Mutating a nanobody against a toxin from Cyanobacteriota

Target toxin, possibly a single domain of it: MNHFRISKLAEKDLEDIWIYLGQQNEILADQKIAQIFDKFPMLAQFPNMGTKRDELQTGIRSFPVKPYIIFYIQDSASLEIVRIFHQSRDIESQFLNDDM

Starting nanobody, numbered sequentially rather than by an antibody scheme: QVQLVESGGGLVQAGGSLRLSCAASGRTFLIYAMGWFRQAPGKEREFVAAIDADDGSTYYADSVKGRFTISRDNAKNTVYLQMNSLKPEDTAVYYCAAVSNDYDLTDPENYDYWGQGTQVTVSS

Folding the sequences together gives this model.
Amino acid sequence: MNHFRISKLAEKDLEDIWIYLGQQNEILADQKIAQIFDKFPMLAQFPNMGTKRDELQTGIRSFPVKPYIIFYIQDSASLEIVRIFHQSRDIESQFLNDDM
Amino acid sequence: QVQLVESGGGLVQAGGSLRLSCAASGRTFLIYAMGWFRQAPGKEREFVAAIDADDGSTYYADSVKGRFTISRDNAKNTVYLQMNSLKPEDTAVYYCAAVSNDYDLTDPENYDYWGQGTQVTVSS
Repeated sequence: MNHFRISKLAEKDLEDIWIYLGQQNEILADQKIAQIFDKFPMLAQFPNMGTKRDELQTGIRSFPVKPYIIFYIQDSASLEIVRIFHQSRDIESQFLNDDM
Repeated sequence: QVQLVESGGGLVQAGGSLRLSCAASGRTFLIYAMGWFRQAPGKEREFVAAIDADDGSTYYADSVKGRFTISRDNAKNTVYLQMNSLKPEDTAVYYCAAVSNDYDLTDPENYDYWGQGTQVTVSS
């Protein structure tokens, strides 16, 4: 069985997404968080579904749940959800500080 | 991230029932698997019940199967433990725990967030 975990930074990203959407509509915020979360078991089972993004961080892949993008790393039989960003974000700058 | 507060503990006669609640803070409760653990004085913390975030699958220790039921209400950010047919052996401090992964939910070391506990005492 392939497992996943959500990093502490990704937990915060999800909270920030909820807060942003929930200011306008809490039901839609809940629905978007559920939509994103529902991809994690599938990505753990099929980690190559996402696009390789080694230019951001070695081993990282991305998978879209518009307008957000899930960033994850597969390690052996375990998948880690690293970050979740809005597609309009300057994504490269977010990873340059984290590579160190 | 999530903060957890248990309630509903107390003194109950053997054969009775009690319902524990665990209120979770935060906005993304739905991503957390939730577990109940208990610890009697001088004993190791033991698994009682867990409920997965993904599909709501439930898991029970053999000692409580058929008597205890875990459930969750995502709208209220709350997980419950319905405890029926209580025995003196169920006397313990009960802890709520949470984690954002699908690892072995019966292992307390896999849980990142813990409440402070609520005392359950079952008299004969």

All structures and binding outcomes here are computed predictions, and none has been measured experimentally.

1. The first mutation is p.Tyr32Leu, in the binder's CDR1, where the tyrosine rests against the target's helical Glu11 and hydrogen-bonds to it. The variant is expected to reduce affinity sharply, and the starting design remains the incumbent. No reliable complex emerges. Leucine has no hydroxyl to offer a carboxylate, which probably explains the loss.

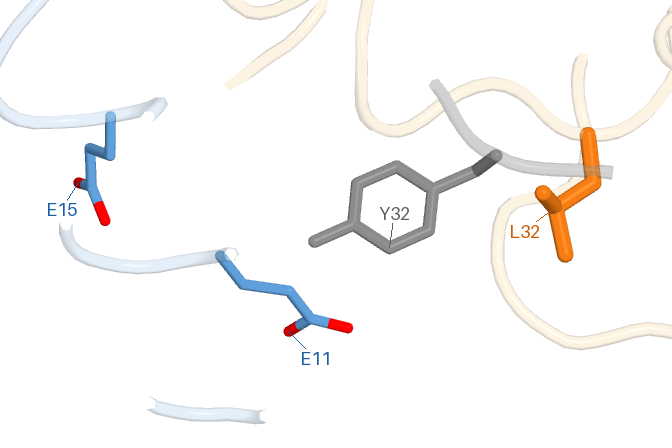
The p.Tyr32Leu site near target Glu11 and Glu15, with the old side chain gray, the new one orange and target residues blue. The close-ups each come from a single predicted structure, whose polar contacts are dashed; only those that persist from model to model count as bonds in the text.

2. Next comes p.Leu30Ala/p.Asp102Gln/p.Tyr103Phe. Leu30 lies on the target's Ile33, Ala34 and Phe37. In CDR3, Asp102 hydrogen-bonds to target His3 and the Phe4 backbone, while Tyr103 touches His3 and Arg5 and bonds to Ser78. The combination comes out far behind in the prediction, with no dependable placement. Lost hydrophobic bulk and altered hydrogen bonding are both plausible causes.

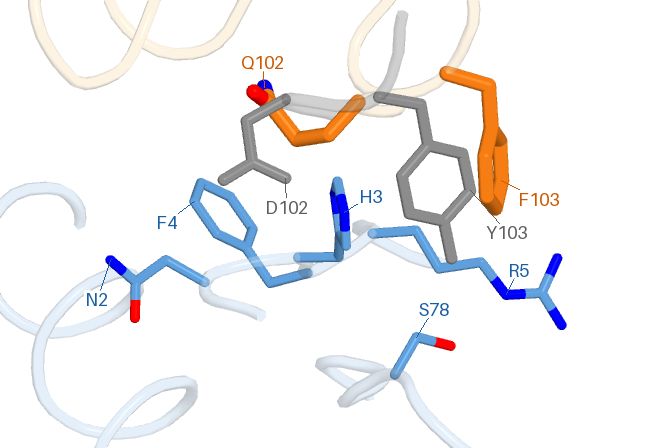
The p.Asp102Gln and p.Tyr103Phe sites beside target His3, Phe4, Arg5 and Ser78.

3. In p.Tyr32His/p.Asp102Leu, the binder's partners for target Glu11 and for His3 and Phe4 change together. This is expected to reduce affinity greatly, and the binding geometry is uncertain. Histidine may be too short to replace tyrosine, and leucine's side chain cannot hydrogen-bond, but these effects cannot be separated.

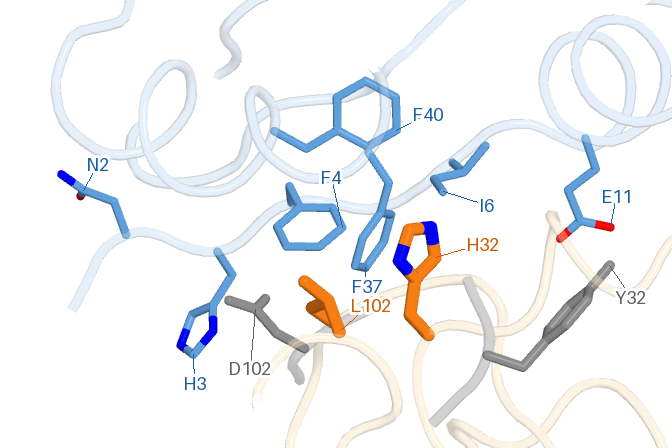
The p.Tyr32His/p.Asp102Leu variant overlaid on the earlier pose, near target His3, Phe4 and Glu11.

4. The pair p.Ser100Asp/p.Asp102Gly alters the stretch of CDR3 that pairs, backbone to backbone, with a target strand. Ser100 bonds to target Ile6 and Glu11, and Asp102 to His3 and Phe4. In the prediction the variant comes out far behind and finds no convincing pose. Aspartate could repel Glu11, while glycine could loosen the loop.

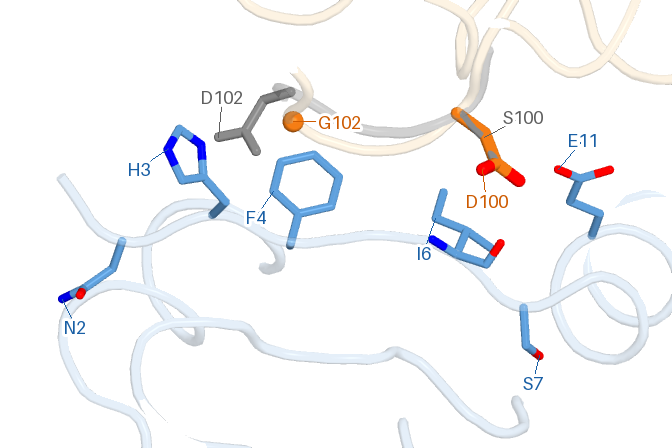
The p.Ser100Asp/p.Asp102Gly variant overlaid on the earlier pose, beside target Phe4, Ile6 and Glu11.

5. This trial applies p.Leu30Ile/p.Ile31Met/p.Asp102Leu. Leu30 and Ile31 share the target's Phe37, with Ile31 also reaching Ile6 and Leu14, and Asp102 bonds to His3 and Phe4. The set is expected to reduce affinity severely. Without a trustworthy complex, a poorer CDR1 fit and lost polarity in CDR3 both remain possible explanations.

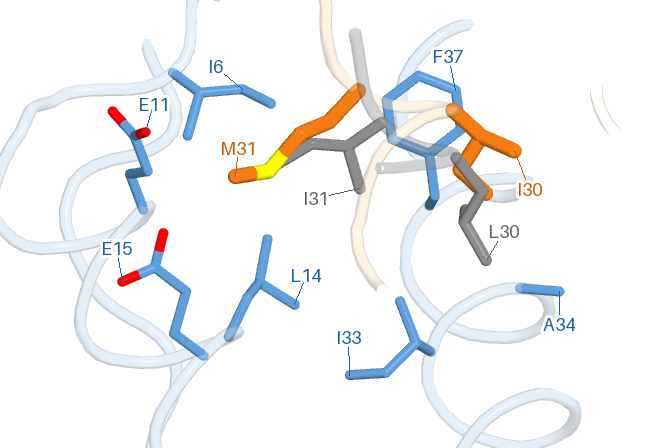
The p.Leu30Ile and p.Ile31Met sites among target Ile6, Leu14, Ile33 and Phe37.

6. With p.Asp102Asn alone, the binder residue against target His3 and Phe4 keeps its size and loses its charge. The mutation is expected to enhance affinity, and this design becomes the incumbent. Asparagine retains the earlier contacts and adds a hydrogen bond to the backbone of target Asn2. The likely reason is that an amide can donate to a backbone carbonyl, which a charged carboxylate cannot.

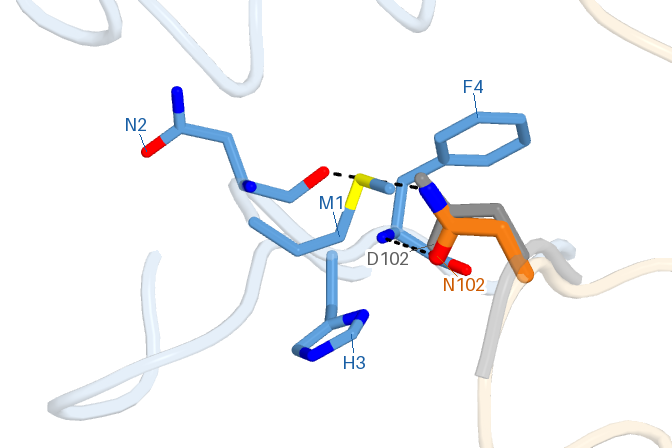
The p.Asp102Asn site beside target Asn2, His3 and Phe4.

7. The mutations p.Leu30Ile/p.Asp54Ser address one target helix, where Leu30 covers Ile33, Ala34 and Phe37, and Asp54 of CDR2 touches Pro41. The pair comes out ahead in the prediction, and both are carried forward. Ile30 keeps target Ile33 and Ala34 but leaves Phe37, which Ser54 now touches. Removing a charge beside this hydrophobic surface may help, especially as Asp54 started out near the target's Asp38, but neither mutation is tested alone.

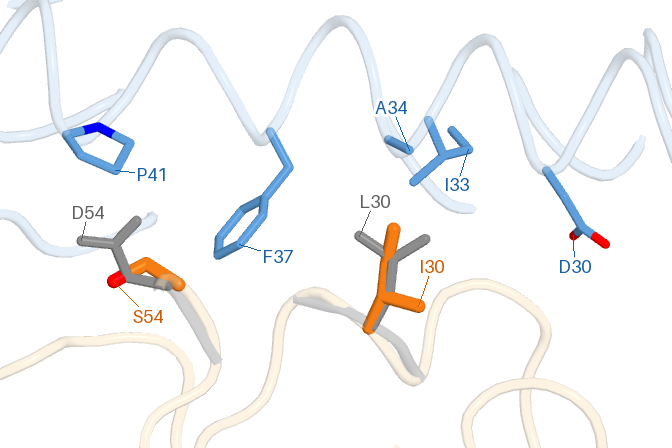
The p.Leu30Ile/p.Asp54Ser sites along target Ile33, Ala34, Phe37 and Pro41.

8. Now p.Ile30Leu/p.Asn101Ala/p.Asp104Gly restores leucine opposite target Ile33 and Ala34, trims the residue lying on Arg5, and removes an aspartate with no persistent target contact. Together they are expected to enhance affinity, giving a new incumbent. Leu30 regains target Phe37, Ala101 still touches Arg5, and Gly104 makes no lasting contact. Binder Tyr103 trades its bond with Ser78 for one with Arg5 and reaches Phe4, Asp112 gains a salt bridge to Arg5, and Asn102 loses its bonds to His3. Fuller packing or the resettled CDR3 could account for the gain.

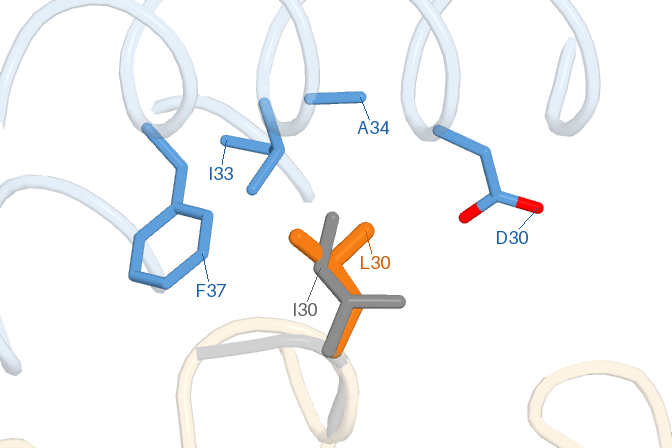
The p.Ile30Leu site facing target Ile33, Ala34 and Phe37.

9. The mutation p.Ala53Met enlarges a small CDR2 residue that sits on target Phe37. It comes out far behind in the prediction. Methionine holds no stable contact and the nanobody shifts. Binder Phe29 reaches target Leu14 and Trp18, while Arg27 gains a salt bridge to Glu15 but loses Ile19 and its bond to Trp18. There is probably too little room here for a long side chain.

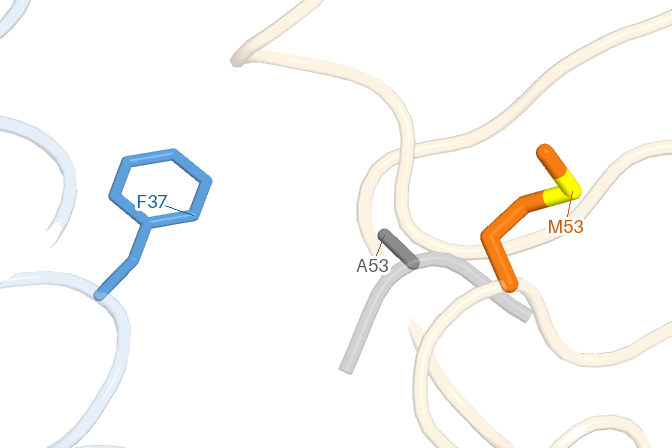
The p.Ala53Met site next to target Phe37.

10. An aromatic ring enters with p.Ile31Phe, where isoleucine nestles among the target's Ile6, Leu14 and Phe37. The change is expected to reduce affinity substantially. Phenylalanine touches the same residues, but binder Thr28 loses Leu14 and Ile33, and Arg27 loses its backbone bond to Trp18. The ring seems to prop the rest of CDR1 away, so a mutation's cost can fall on its neighbours.

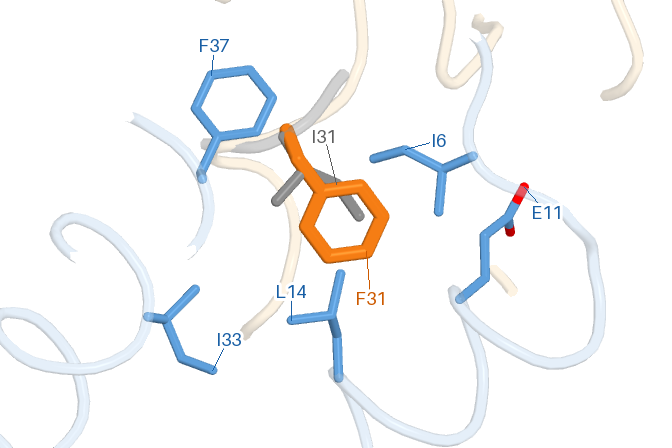
The p.Ile31Phe site among target Ile6, Leu14 and Phe37.

11. In p.Leu30Met/p.Ile31Leu/p.Ala101Pro, both CDR1 residues flanking target Phe37 change, as does the alanine on Arg5. The prediction puts this variant far behind, with no credible binding mode. Proline might distort the CDR3 backbone where it pairs with the target strand, though the reshaped hydrophobic residues could also be responsible.

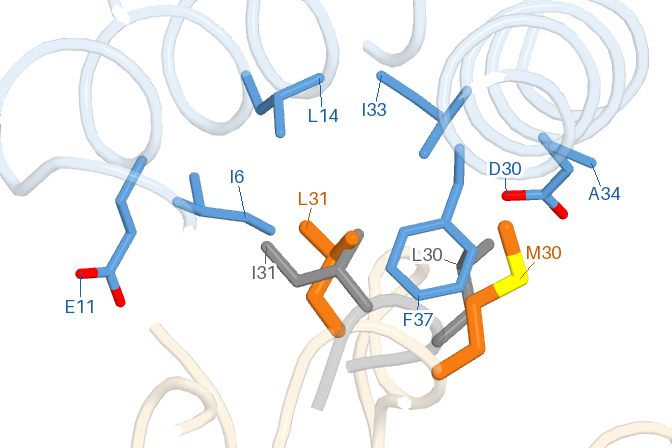
The p.Leu30Met and p.Ile31Leu sites near target Ile6, Leu14, Ile33 and Phe37.

12. The mutation p.Tyr103Gly removes a side chain that touches target His3, Phe4 and Ser78 and hydrogen-bonds to Arg5. Predicted affinity is essentially unchanged, and the incumbent keeps its tyrosine. Glycine only grazes His3. The ring apparently contributes little overall, which its extensive contacts would not have suggested.

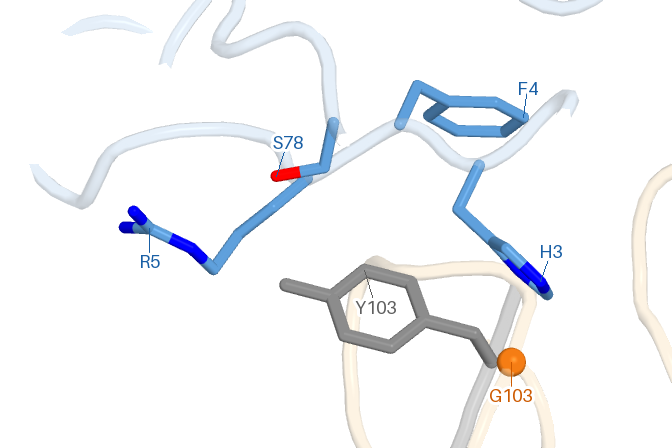
The p.Tyr103Gly site near target His3, Phe4, Arg5 and Ser78.

13. Next is p.Ser54Gly/p.Asn102His/p.Asp112Gln. Ser54 touches target Phe37, Asn102 bonds to the Asn2 and Phe4 backbone, and Asp112 in CDR3 forms salt bridges with Arg5 and Lys8. The combination is expected to reduce affinity greatly. Gly54 and Gln112 make only faint contact. His102 keeps the backbone pairing and reaches Phe37 but lacks asparagine's side-chain bonds. Binder Tyr113 gains a bond to target Lys8 while losing its packing on Glu11. The lost polar interactions probably matter, in unknown proportions.

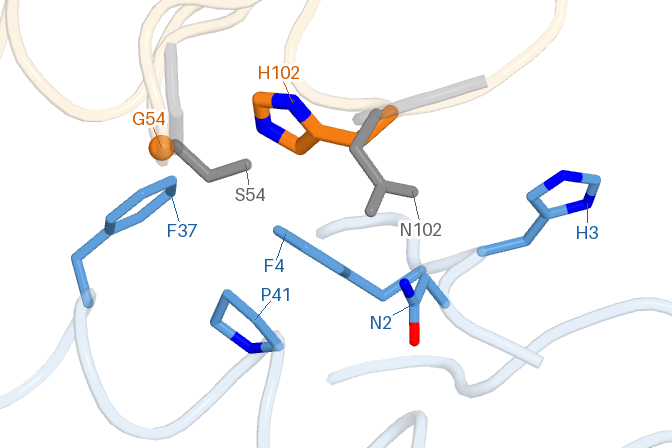
The p.Ser54Gly and p.Asn102His sites near target Asn2, Phe4 and Phe37.

14. The pair p.Tyr32Ser/p.Asn110Lys changes the CDR1 partner of target Glu11 and a CDR3 residue that just brushes Arg5. It comes out far behind in the prediction and cannot be placed reliably. Serine has a hydroxyl but probably lacks the reach to use it, consistent with trial 1. Lysine near the target's arginine may add repulsion.

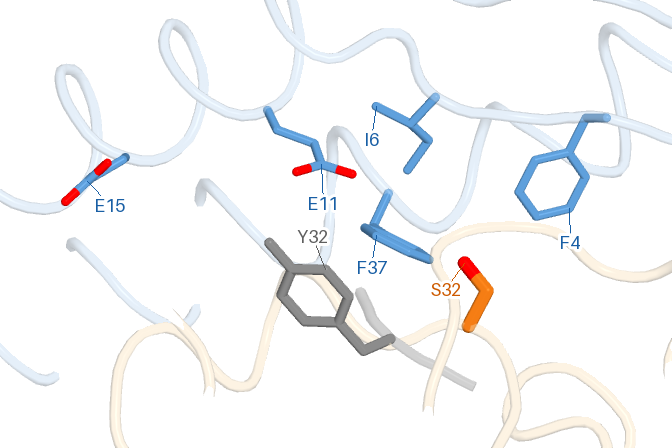
The p.Tyr32Ser site near target Ile6, Glu11 and Glu15.

15. With p.Asn102Gln, the amide that bonds to the backbone of target Asn2 and Phe4 moves outward by one methylene. A large reduction in affinity is expected. Glutamine keeps the backbone pairing with Phe4 but loses the side-chain bonds. Binder Ser100 also loses its backbone pairing with Ile6, and Gln1 and Thr28 lose contacts with Glu15. This site appears to need the right length as well as the right chemistry.

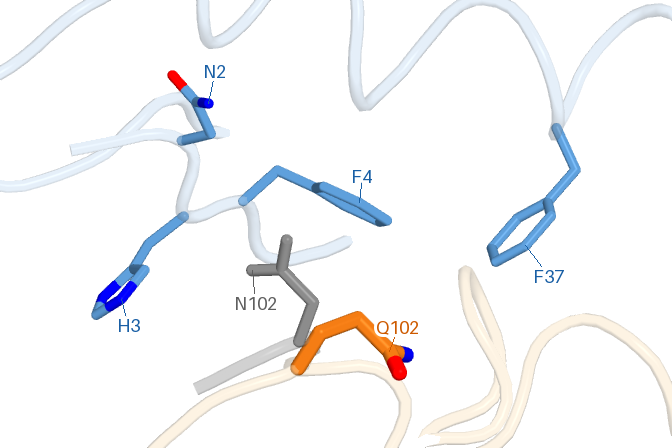
The p.Asn102Gln site beside target Asn2, His3 and Phe4.

16. The mutation p.Arg27Asn shortens a CDR1 residue that lies across the target's helical Trp18 and Ile19 and makes a backbone hydrogen bond with Trp18. It comes out far behind in the prediction, and no well-defined complex forms. Arginine's long chain and flat tip suit an aromatic surface, which asparagine is probably too short to cover.

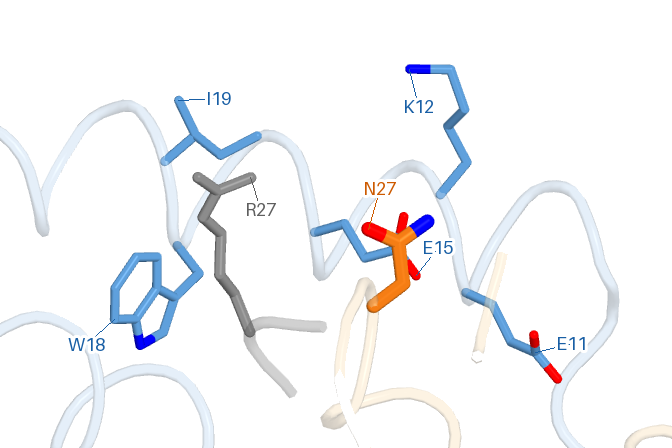
The p.Arg27Asn variant overlaid on the earlier pose, near target Glu15, Trp18 and Ile19.

17. Both mutations in p.Ser100Tyr/p.Tyr103Trp add bulk to CDR3. Ser100 fits against target Ile6 and Glu11, and Tyr103 lies by His3, Phe4, Arg5 and Ser78. They are expected to reduce affinity sharply, leaving the pose unresolved. Crowding at the serine's site is a plausible cause, although tolerance of glycine at 103 does not mean that tryptophan fits there.

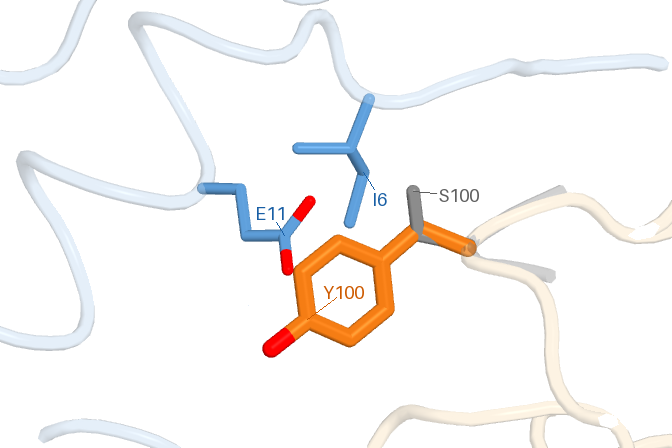
The p.Ser100Tyr site beside target Ile6 and Glu11.

18. In p.Ile31Val/p.Tyr103His/p.Asp112Glu, the old residues contact, respectively, the target's Ile6, Leu14 and Phe37, its His3 to Arg5 stretch, and its Arg5 and Lys8. The variant comes out far behind in the prediction. Val31 no longer reaches Leu14, His103 has no lasting contact, and Glu112 bridges only to Lys8. Since trial 12 removed Tyr103 without evident cost, positions 31 and 112 are the likelier causes.

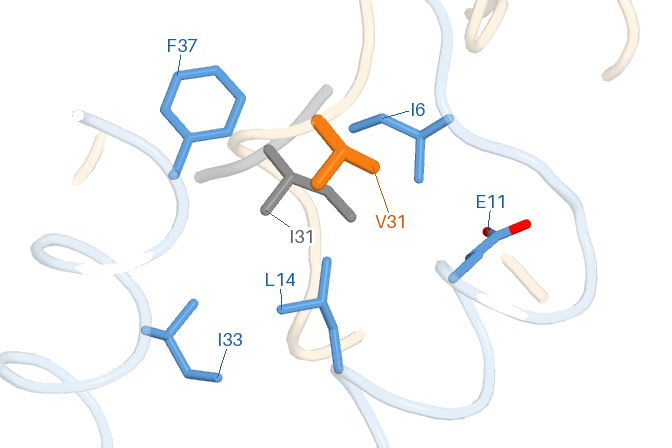
The p.Ile31Val site among target Ile6, Leu14 and Phe37.

19. The mutation p.Thr28Ile replaces a CDR1 hydroxyl-bearing side chain with a hydrophobic one, against target Leu14, Glu15 and Ile33. It comes out about level in the prediction, so threonine stays. Isoleucine keeps those contacts and adds target Trp18. The site seems to accept either branched residue, and the extra contact brings no clear benefit.

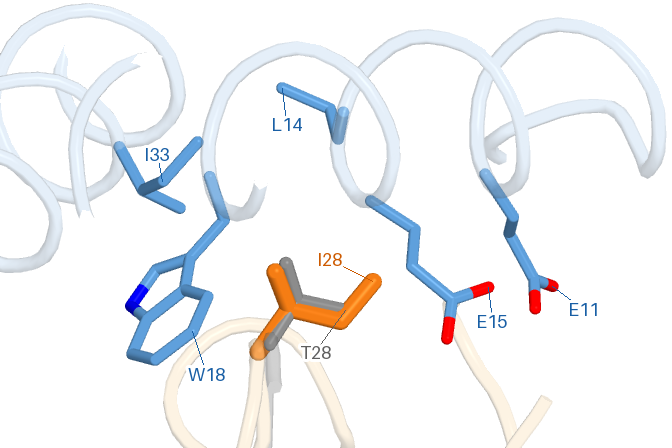
The p.Thr28Ile site near target Leu14, Glu15, Trp18 and Ile33.

The best design overall is the incumbent from trial 8, carrying p.Asp54Ser/p.Asn101Ala/p.Asp102Asn/p.Asp104Gly. It comes out far ahead of the start in the prediction, with a confidently modelled interface.

Final nanobody: QVQLVESGGGLVQAGGSLRLSCAASGRTFLIYAMGWFRQAPGKEREFVAAIDASDGSTYYADSVKGRFTISRDNAKNTVYLQMNSLKPEDTAVYYCAAVSANYGLTDPENYDYWGQGTQVTVSS

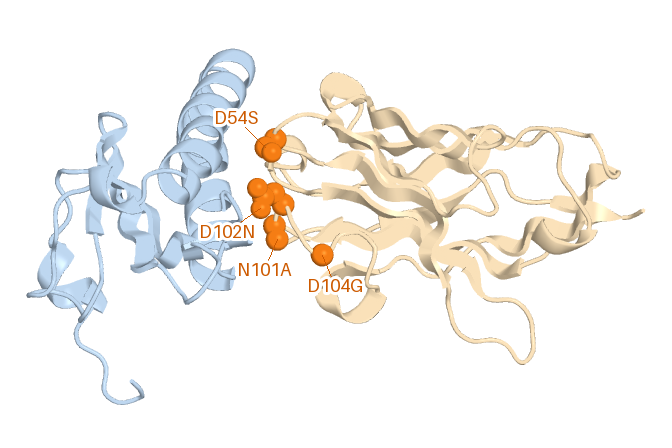
The whole final complex, with the target pale blue, the binder pale orange and side chains that differ from the start as orange spheres.

Along the target's N-terminal strand, the predictions favor a CDR3 that pairs with the backbone of Phe4 and Ile6. Binder position 102 needs a short, neutral amide, with asparagine ahead of both aspartate and glutamine. The favored designs also keep Ser100, Tyr32 and Tyr113 bonded to target Glu11, and Asp112 paired with Arg5 and Lys8, although only Tyr32 among these was tested alone.

On the target's helices, the predictions favor closely fitted side chains: binder Arg27 across Trp18 and Ile19, Ile31 among Ile6, Leu14 and Phe37, an aliphatic residue such as Leu30 on Ile33 and Ala34, and small, uncharged Ala53 and Ser54 against Phe37. Positions 28 and 103 allow some freedom.

The predictions argue against extra bulk at binder positions 31 and 53, a shortened side chain at 27 and loss of the tyrosine at 32. Less certainly, since these came in combinations, they also disfavor charge or bulk at 100 and proline at 101.